Side-chain changes in a minibinder against spermidine N(1)-acetyltransferase

The starting design was a 63-residue minibinder that laid its fourth strand and both helices against spermidine N(1)-acetyltransferase from Negativicutes. Every structure and every effect on binding described here came from computation, not experiment.

Target sequence: MEKIIKTGKRLRFRQATEADMDYIMEVEYKPGNAKYVIPYTREVHMQTLDTPSATHLIIETIDAKEKVGFLMIAGLDNPSKEIEWTRIILDTKGKGYGQETLEMLKSWAFDDLKFHRAWLDCKDYNARALHVYEKAGLVREGLIRETILTDGVYENLIILGILDREYFAMKKEQEK

Starting binder sequence: MEVLIDSMDGVRLYRRQDEDGNYVYRFVDEDGKVVFKFKIKEISKPLEDNFSYFYRSLIRPLL

Modelled complex:
Amino acid sequence: MEKIIKTGKRLRFRQATEADMDYIMEVEYKPGNAKYVIPYTREVHMQTLDTPSATHLIIETIDAKEKVGFLMIAGLDNPSKEIEWTRIILDTKGKGYGQETLEMLKSWAFDDLKFHRAWLDCKDYNARALHVYEKAGLVREGLIRETILTDGVYENLIILGILDREYFAMKKEQEK
Amino acid sequence: MEVLIDSMDGVRLYRRQDEDGNYVYRFVDEDGKVVFKFKIKEISKPLEDNFSYFYRSLIRPLL
């Protein structure tokens, strides 16, 4: 049975199931996406698919139910109310889906789940993603130097986060 | 047969090969309890090269 986690203007987050695994693997391993993430095995995705602390969500259009990406989330049962958006992958460009996804993620975390903080990491050379995150209100919190090894090359991660009070301040401004 | 690949915060990553030739990865905490485990046909170089990232992003939130 289908489980809808969040509904936005054009997009919805649907709870991923085992039936979505071929899609998740296909999208993650596309060269344009795999460049920016550490690829996970099918077995790792399966075991973090839906647990008390971690989940995968499919990003779909509301009209046609077309899959346009997926999310990995962690920290759902974190007692400090810190949620991690561990993976955000969108396969459709030029339609503003990345911006809508981030607005839906913030609302889900802060309006619905009442978290205190949401955060993610991002490879420092992923300029497009960094721009989108900062425009959504995430703040650069640090740089973890040479923490990823990809094909013999050391890479850096930037940590970005947003606090509940920052989200609500932005929401209040938008309501003017 | 079982090889220690890496460790962080007292959690150890082990790999072994089973009778069918598959690789079994075990994540074992300080008390010796298996907290995460999976099997795969080929060695996962991304996991073995980046255990600290996998631990922080996947394992620690489950603990």

Along the binder's strand, F36, F38 and I40 covered the target's T41, E43, V44 and Q47. Binder P46 and D49 in the first helix, with N50 just beyond, met target I38, P39, I148 and L149. The second helix set Y53, F54 and L58 against a largely nonpolar target surface including I38, Y40 and V44. Each candidate carried changes to the binder and was compared with the incumbent, the best design so far.

L58F, in the second helix, held predicted binding steady. The leucine had touched target Y40 and V44, whereas the phenylalanine reached V44, Q47 and T48, and binder K37 lost its backbone hydrogen bond to target Q47. Gains and losses apparently cancelled, and the incumbent stayed.

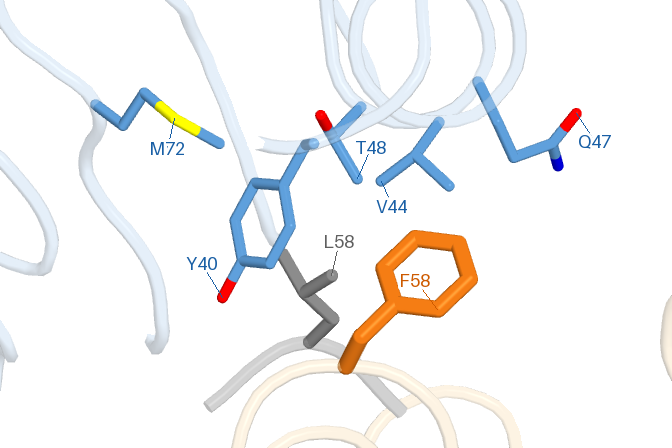
L58F near target Y40, V44, Q47, T48 and M72, with the old side chain gray, the new one orange and target residues blue. The close-ups each come from a single predicted structure, whose polar contacts are dashed; some don't hold up in repeat predictions, and the text doesn't count them.

F54W and S57H, both in the second helix, together helped predicted binding. The serine had only grazed the target, but histidine hydrogen-bonded to target E84 and D121 and leaned on W119, plausibly because a polar ring suits both acidic and aromatic neighbors. The tryptophan kept target Y40 and traded I38 for V44. Neither change could be credited alone, and both were carried forward.

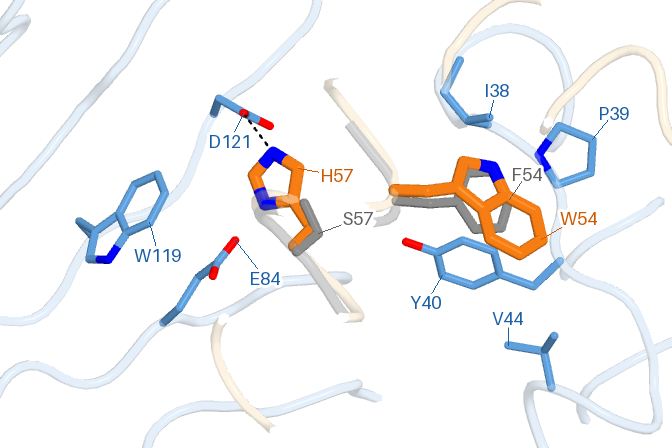
F54W and S57H with target I38, Y40, V44, E84, W119 and D121.

Predicted affinity after N50M was greatly reduced. This loop asparagine had hydrogen-bonded to the backbone of target L149, a role methionine's side chain cannot fill. That loss was a possible cause, although the candidate could not be placed reliably on the target.

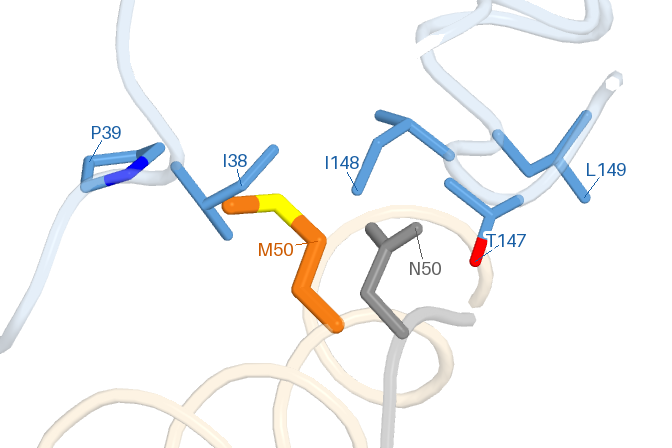
N50M, overlaid on the incumbent's pose, near target I38, I148 and L149.

With F38R, computed affinity went sharply down, and no dependable binding arrangement emerged. The strand's phenylalanine had rested on target E43 and V44. Despite the nearby acid, the site seemed to prefer a nonpolar ring to a flexible, charged chain.

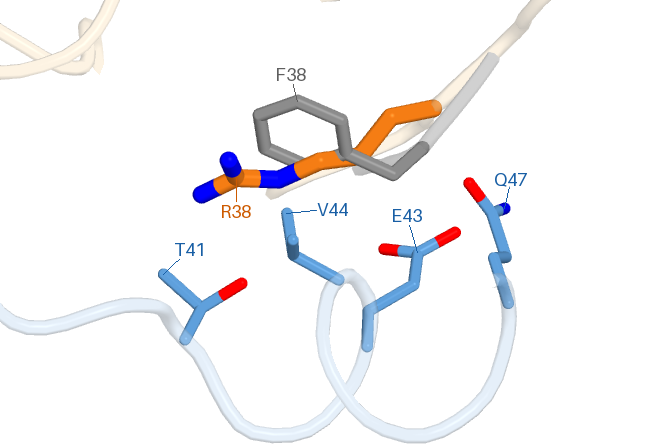
F38R with target T41, E43, V44 and Q47.

K39R was predicted to be a wash and was not kept. Both residues hydrogen-bonded to target E43 through the strand's backbone, which probably explained why the side chain mattered little.

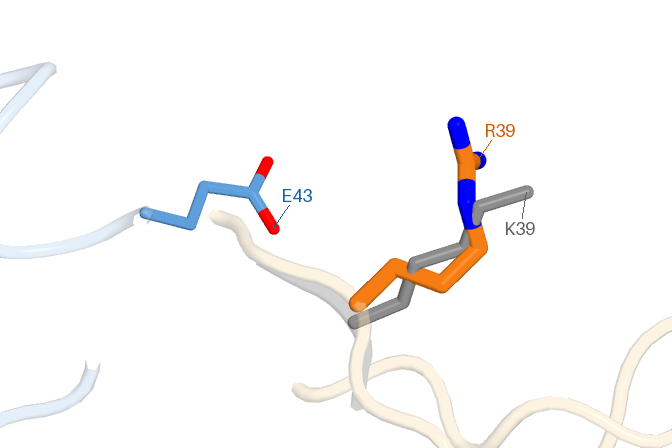
K39R beside target E43.

With S44Y, predicted binding improved greatly over the incumbent. The loop serine had made no lasting contact, whereas tyrosine hydrogen-bonded to target Y29 and the backbone of P39 and lay against T41. Its length and hydroxyl presumably bridged a gap that serine could not. Binder F38 also replaced I40 against target T41, and this candidate became the incumbent.

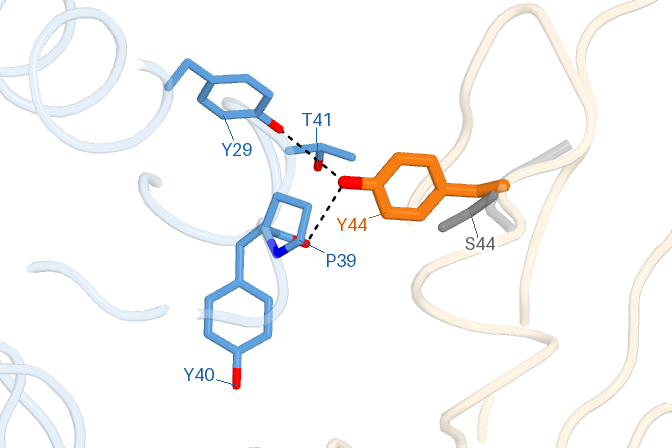
S44Y with target Y29, P39, Y40 and T41.

D49Y and N50T together badly hurt predicted binding, leaving no trustworthy model of the complex. Binder D49 had touched target L149, and N50 had bonded to its backbone. Threonine may have been too short for that bond, or tyrosine too bulky next door.

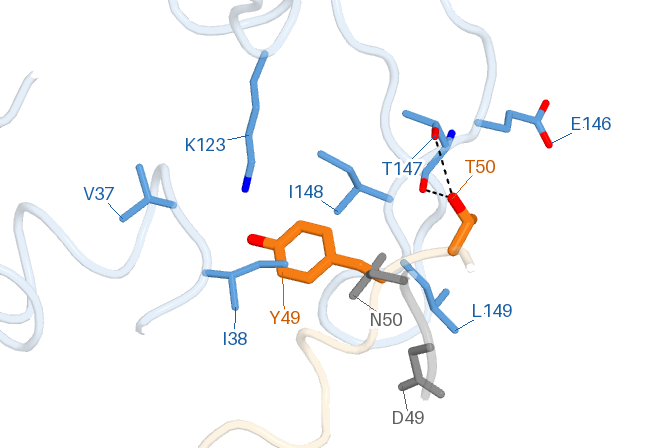
D49Y and N50T near target I38, T147, I148 and L149.

Modelled affinity after P46L was reduced. The first helix's proline had sat against target P39, but leucine only brushed I38, P39 and L149. The compact, rigid ring probably fitted this target loop better and may have steadied the binder's backbone.

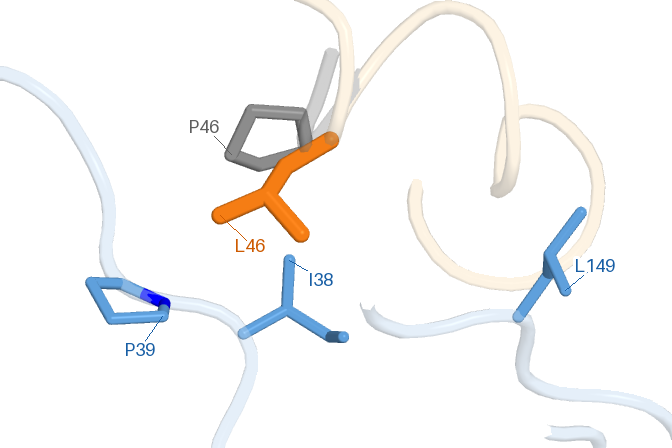
P46L with target I38, P39 and L149.

F36M, on the strand, sent computed affinity up and was carried forward. Methionine touched target V44 and Q47, just as phenylalanine had in the incumbent, while binder W54 gained target I38. A flexible chain may have let the interface settle, though the local contacts offered no clear explanation.

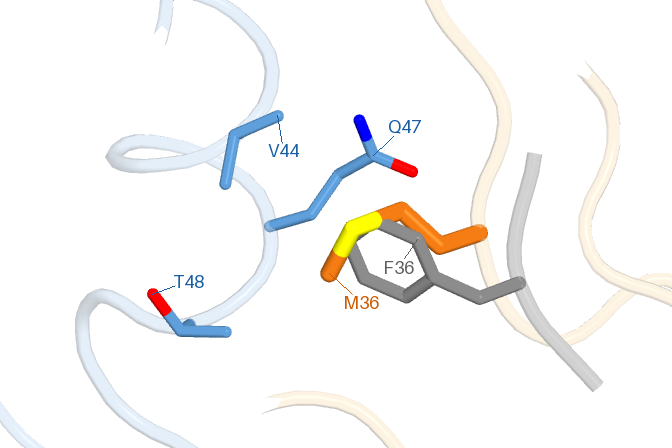
F36M with target V44, Q47 and T48.

K37L with H57T was predicted to be a major setback. Position 37 kept its backbone bond to target Q47, but threonine gave up the histidine's contacts with target E84, D121 and W119 and rested on T86 instead. Binder Y53 and R56 picked up those partners without rescuing the candidate. The histidine's loss seemed the likelier cause, although it was not tested alone.

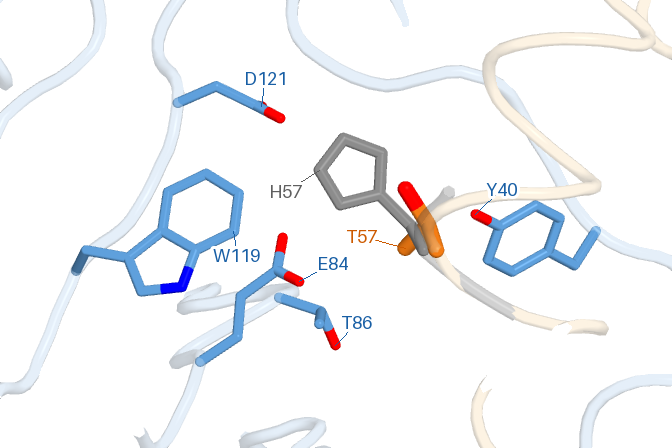
H57T with target Y40, E84, T86, W119 and D121.

With F38M and P46M, predicted binding deteriorated sharply. Binder M38 kept target V44 but lost T41 and E43, while M46 touched target I38 as well as P39. The bond from binder Y44 to target Y29 also disappeared, suggesting that the disturbance spread beyond the changed sites.

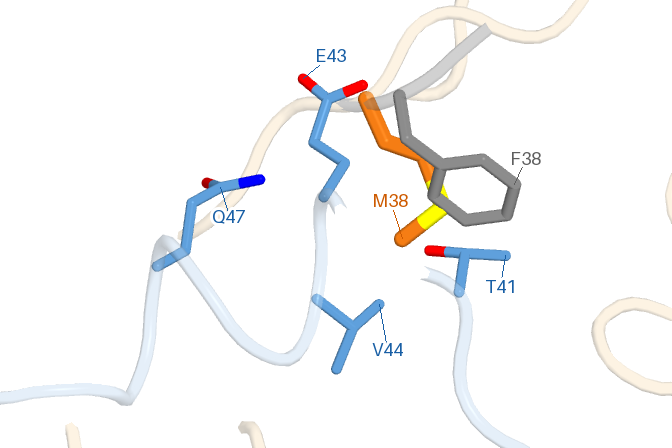
F38M with target T41, E43, V44 and Q47.

The P46Q and W54F changes hurt predicted binding. Glutamine shifted from target P39 to I38, and the smaller ring at 54 no longer reached target V44. Binder Y44 again lost target Y29. Either change could have loosened the fit.

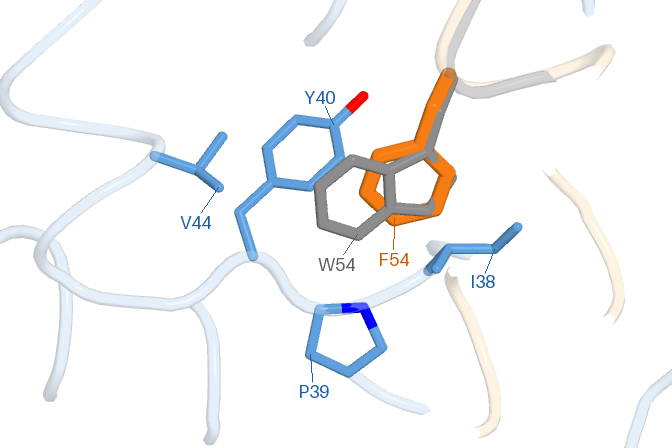
W54F with target I38, P39, Y40 and V44.

Expected affinity after R56N was essentially unchanged, and the incumbent stayed. This second-helix arginine had only skimmed target E84, T147 and L157, and asparagine skimmed E84, so there was apparently little to lose.

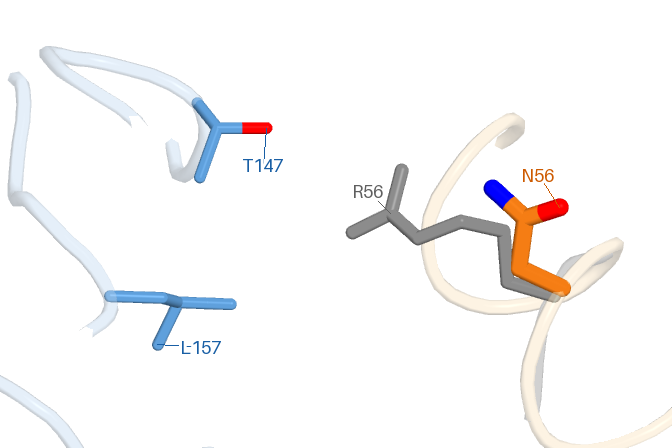
R56N near target T147 and L157.

Y53K with W54E drove computed affinity far down, and the binder's placement became uncertain. The two rings had covered target I38, Y40, V44, I148 and L157. Burying charges on such a nonpolar surface is costly, which probably accounted for the result.

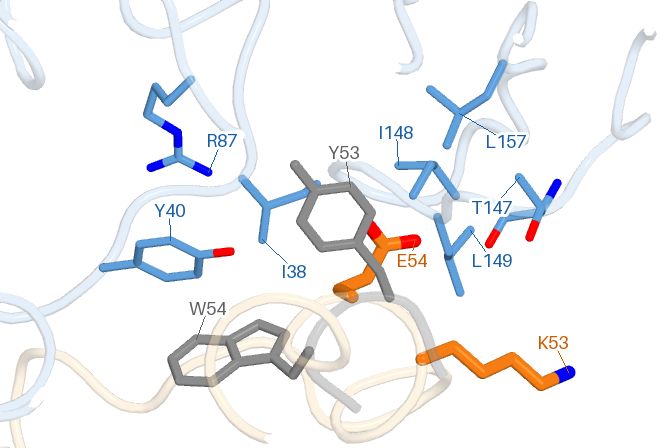
Y53K and W54E, overlaid on the incumbent's pose, near target I38, Y40, R87, I148 and L157.

F38G was predicted to be a severe setback. The ring had spanned target T41, E43 and V44, whereas glycine scarcely met the surface, and binder Y44 lost its bond to target Y29. Removing the side chain likely left a gap and may have loosened the strand.

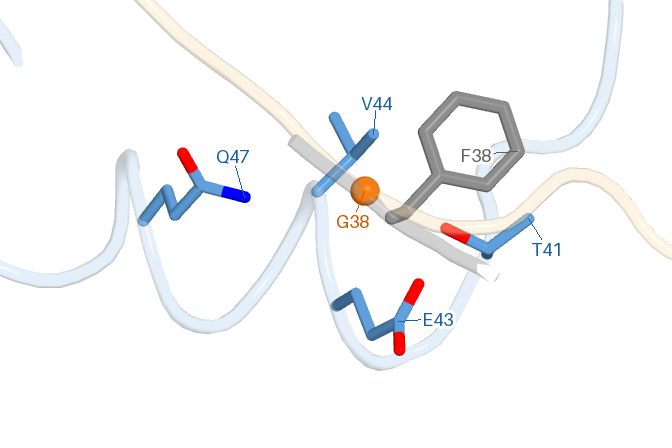
F38G with target T41, E43, V44 and Q47.

With P61R, late in the second helix, predicted binding deteriorated. Arginine preserved the backbone bond to target S53 and the contact with A74, and added a salt bridge to E84, while binder L58 moved from target V44 to T48. These contacts did not readily explain the decline, a reminder that a new salt bridge need not be a net gain.

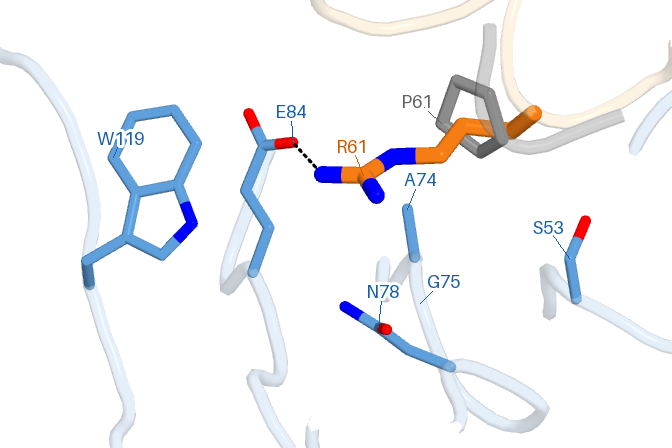
P61R near target S53, A74, E84 and W119.

K39A and P46D together hurt predicted binding severely. Alanine retained the backbone bond to target E43, but aspartate left target P39 for I38. Binder Y44 lost target Y29, and binder W54 lost target I38. A charge beside this nonpolar loop was the likelier culprit, though the pairing left that open.

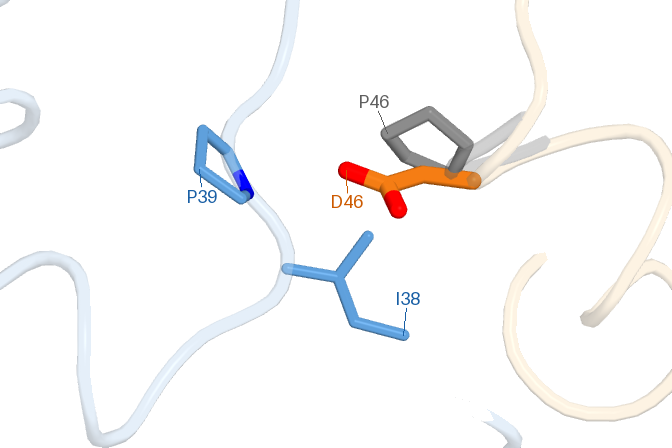
P46D with target I38 and P39.

Modelled affinity after F38M with L62F was greatly reduced. This time M38 retained target T41, E43 and V44. Binder L62 had only grazed the target around T51, F62 made no lasting contact, and binder M36 lost target Q47. These modest shifts did not explain so large a drop.

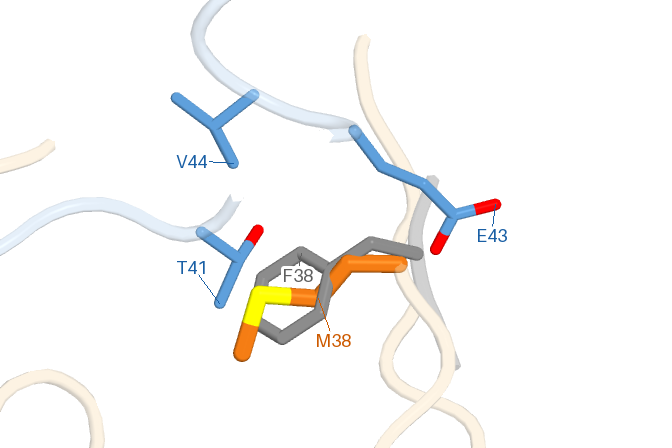
F38M with target T41, E43 and V44.

The best design overall carried F36M, S44Y, F54W and S57H. Its interface was modelled with confidence, and it was predicted to bind far better than the start.

Final binder sequence: MEVLIDSMDGVRLYRRQDEDGNYVYRFVDEDGKVVMKFKIKEIYKPLEDNFSYWYRHLIRPLL

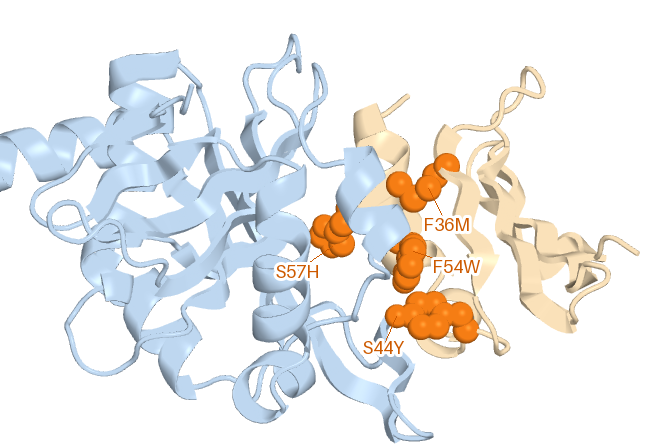
The final complex, with the target pale blue, the binder pale orange and side chains that differ from the start as orange spheres.

On the binder's strand, the predictions favored methionine at 36 and phenylalanine at 38 over the target helix around V44, with 37 and 39 contributing through their backbones. They favored tyrosine at 44 to reach target Y29 and P39, proline at 46 against target P39, and asparagine at 50 for the backbone of target L149. In the second helix they favored aromatics at 53 and 54 over the nonpolar patch around target I38, together with histidine at 57 beside target E84, D121 and W119.

The predictions disfavored every candidate that replaced binder F38, P46 or N50, as well as paired charges at 53 and 54 and arginine at 61. The single changes tried at 39, 56 and 58 made little difference. Overall, they favored nonpolar cover for the target's nonpolar patches, flanked by hydrogen-bonding side chains long enough to reach their partners.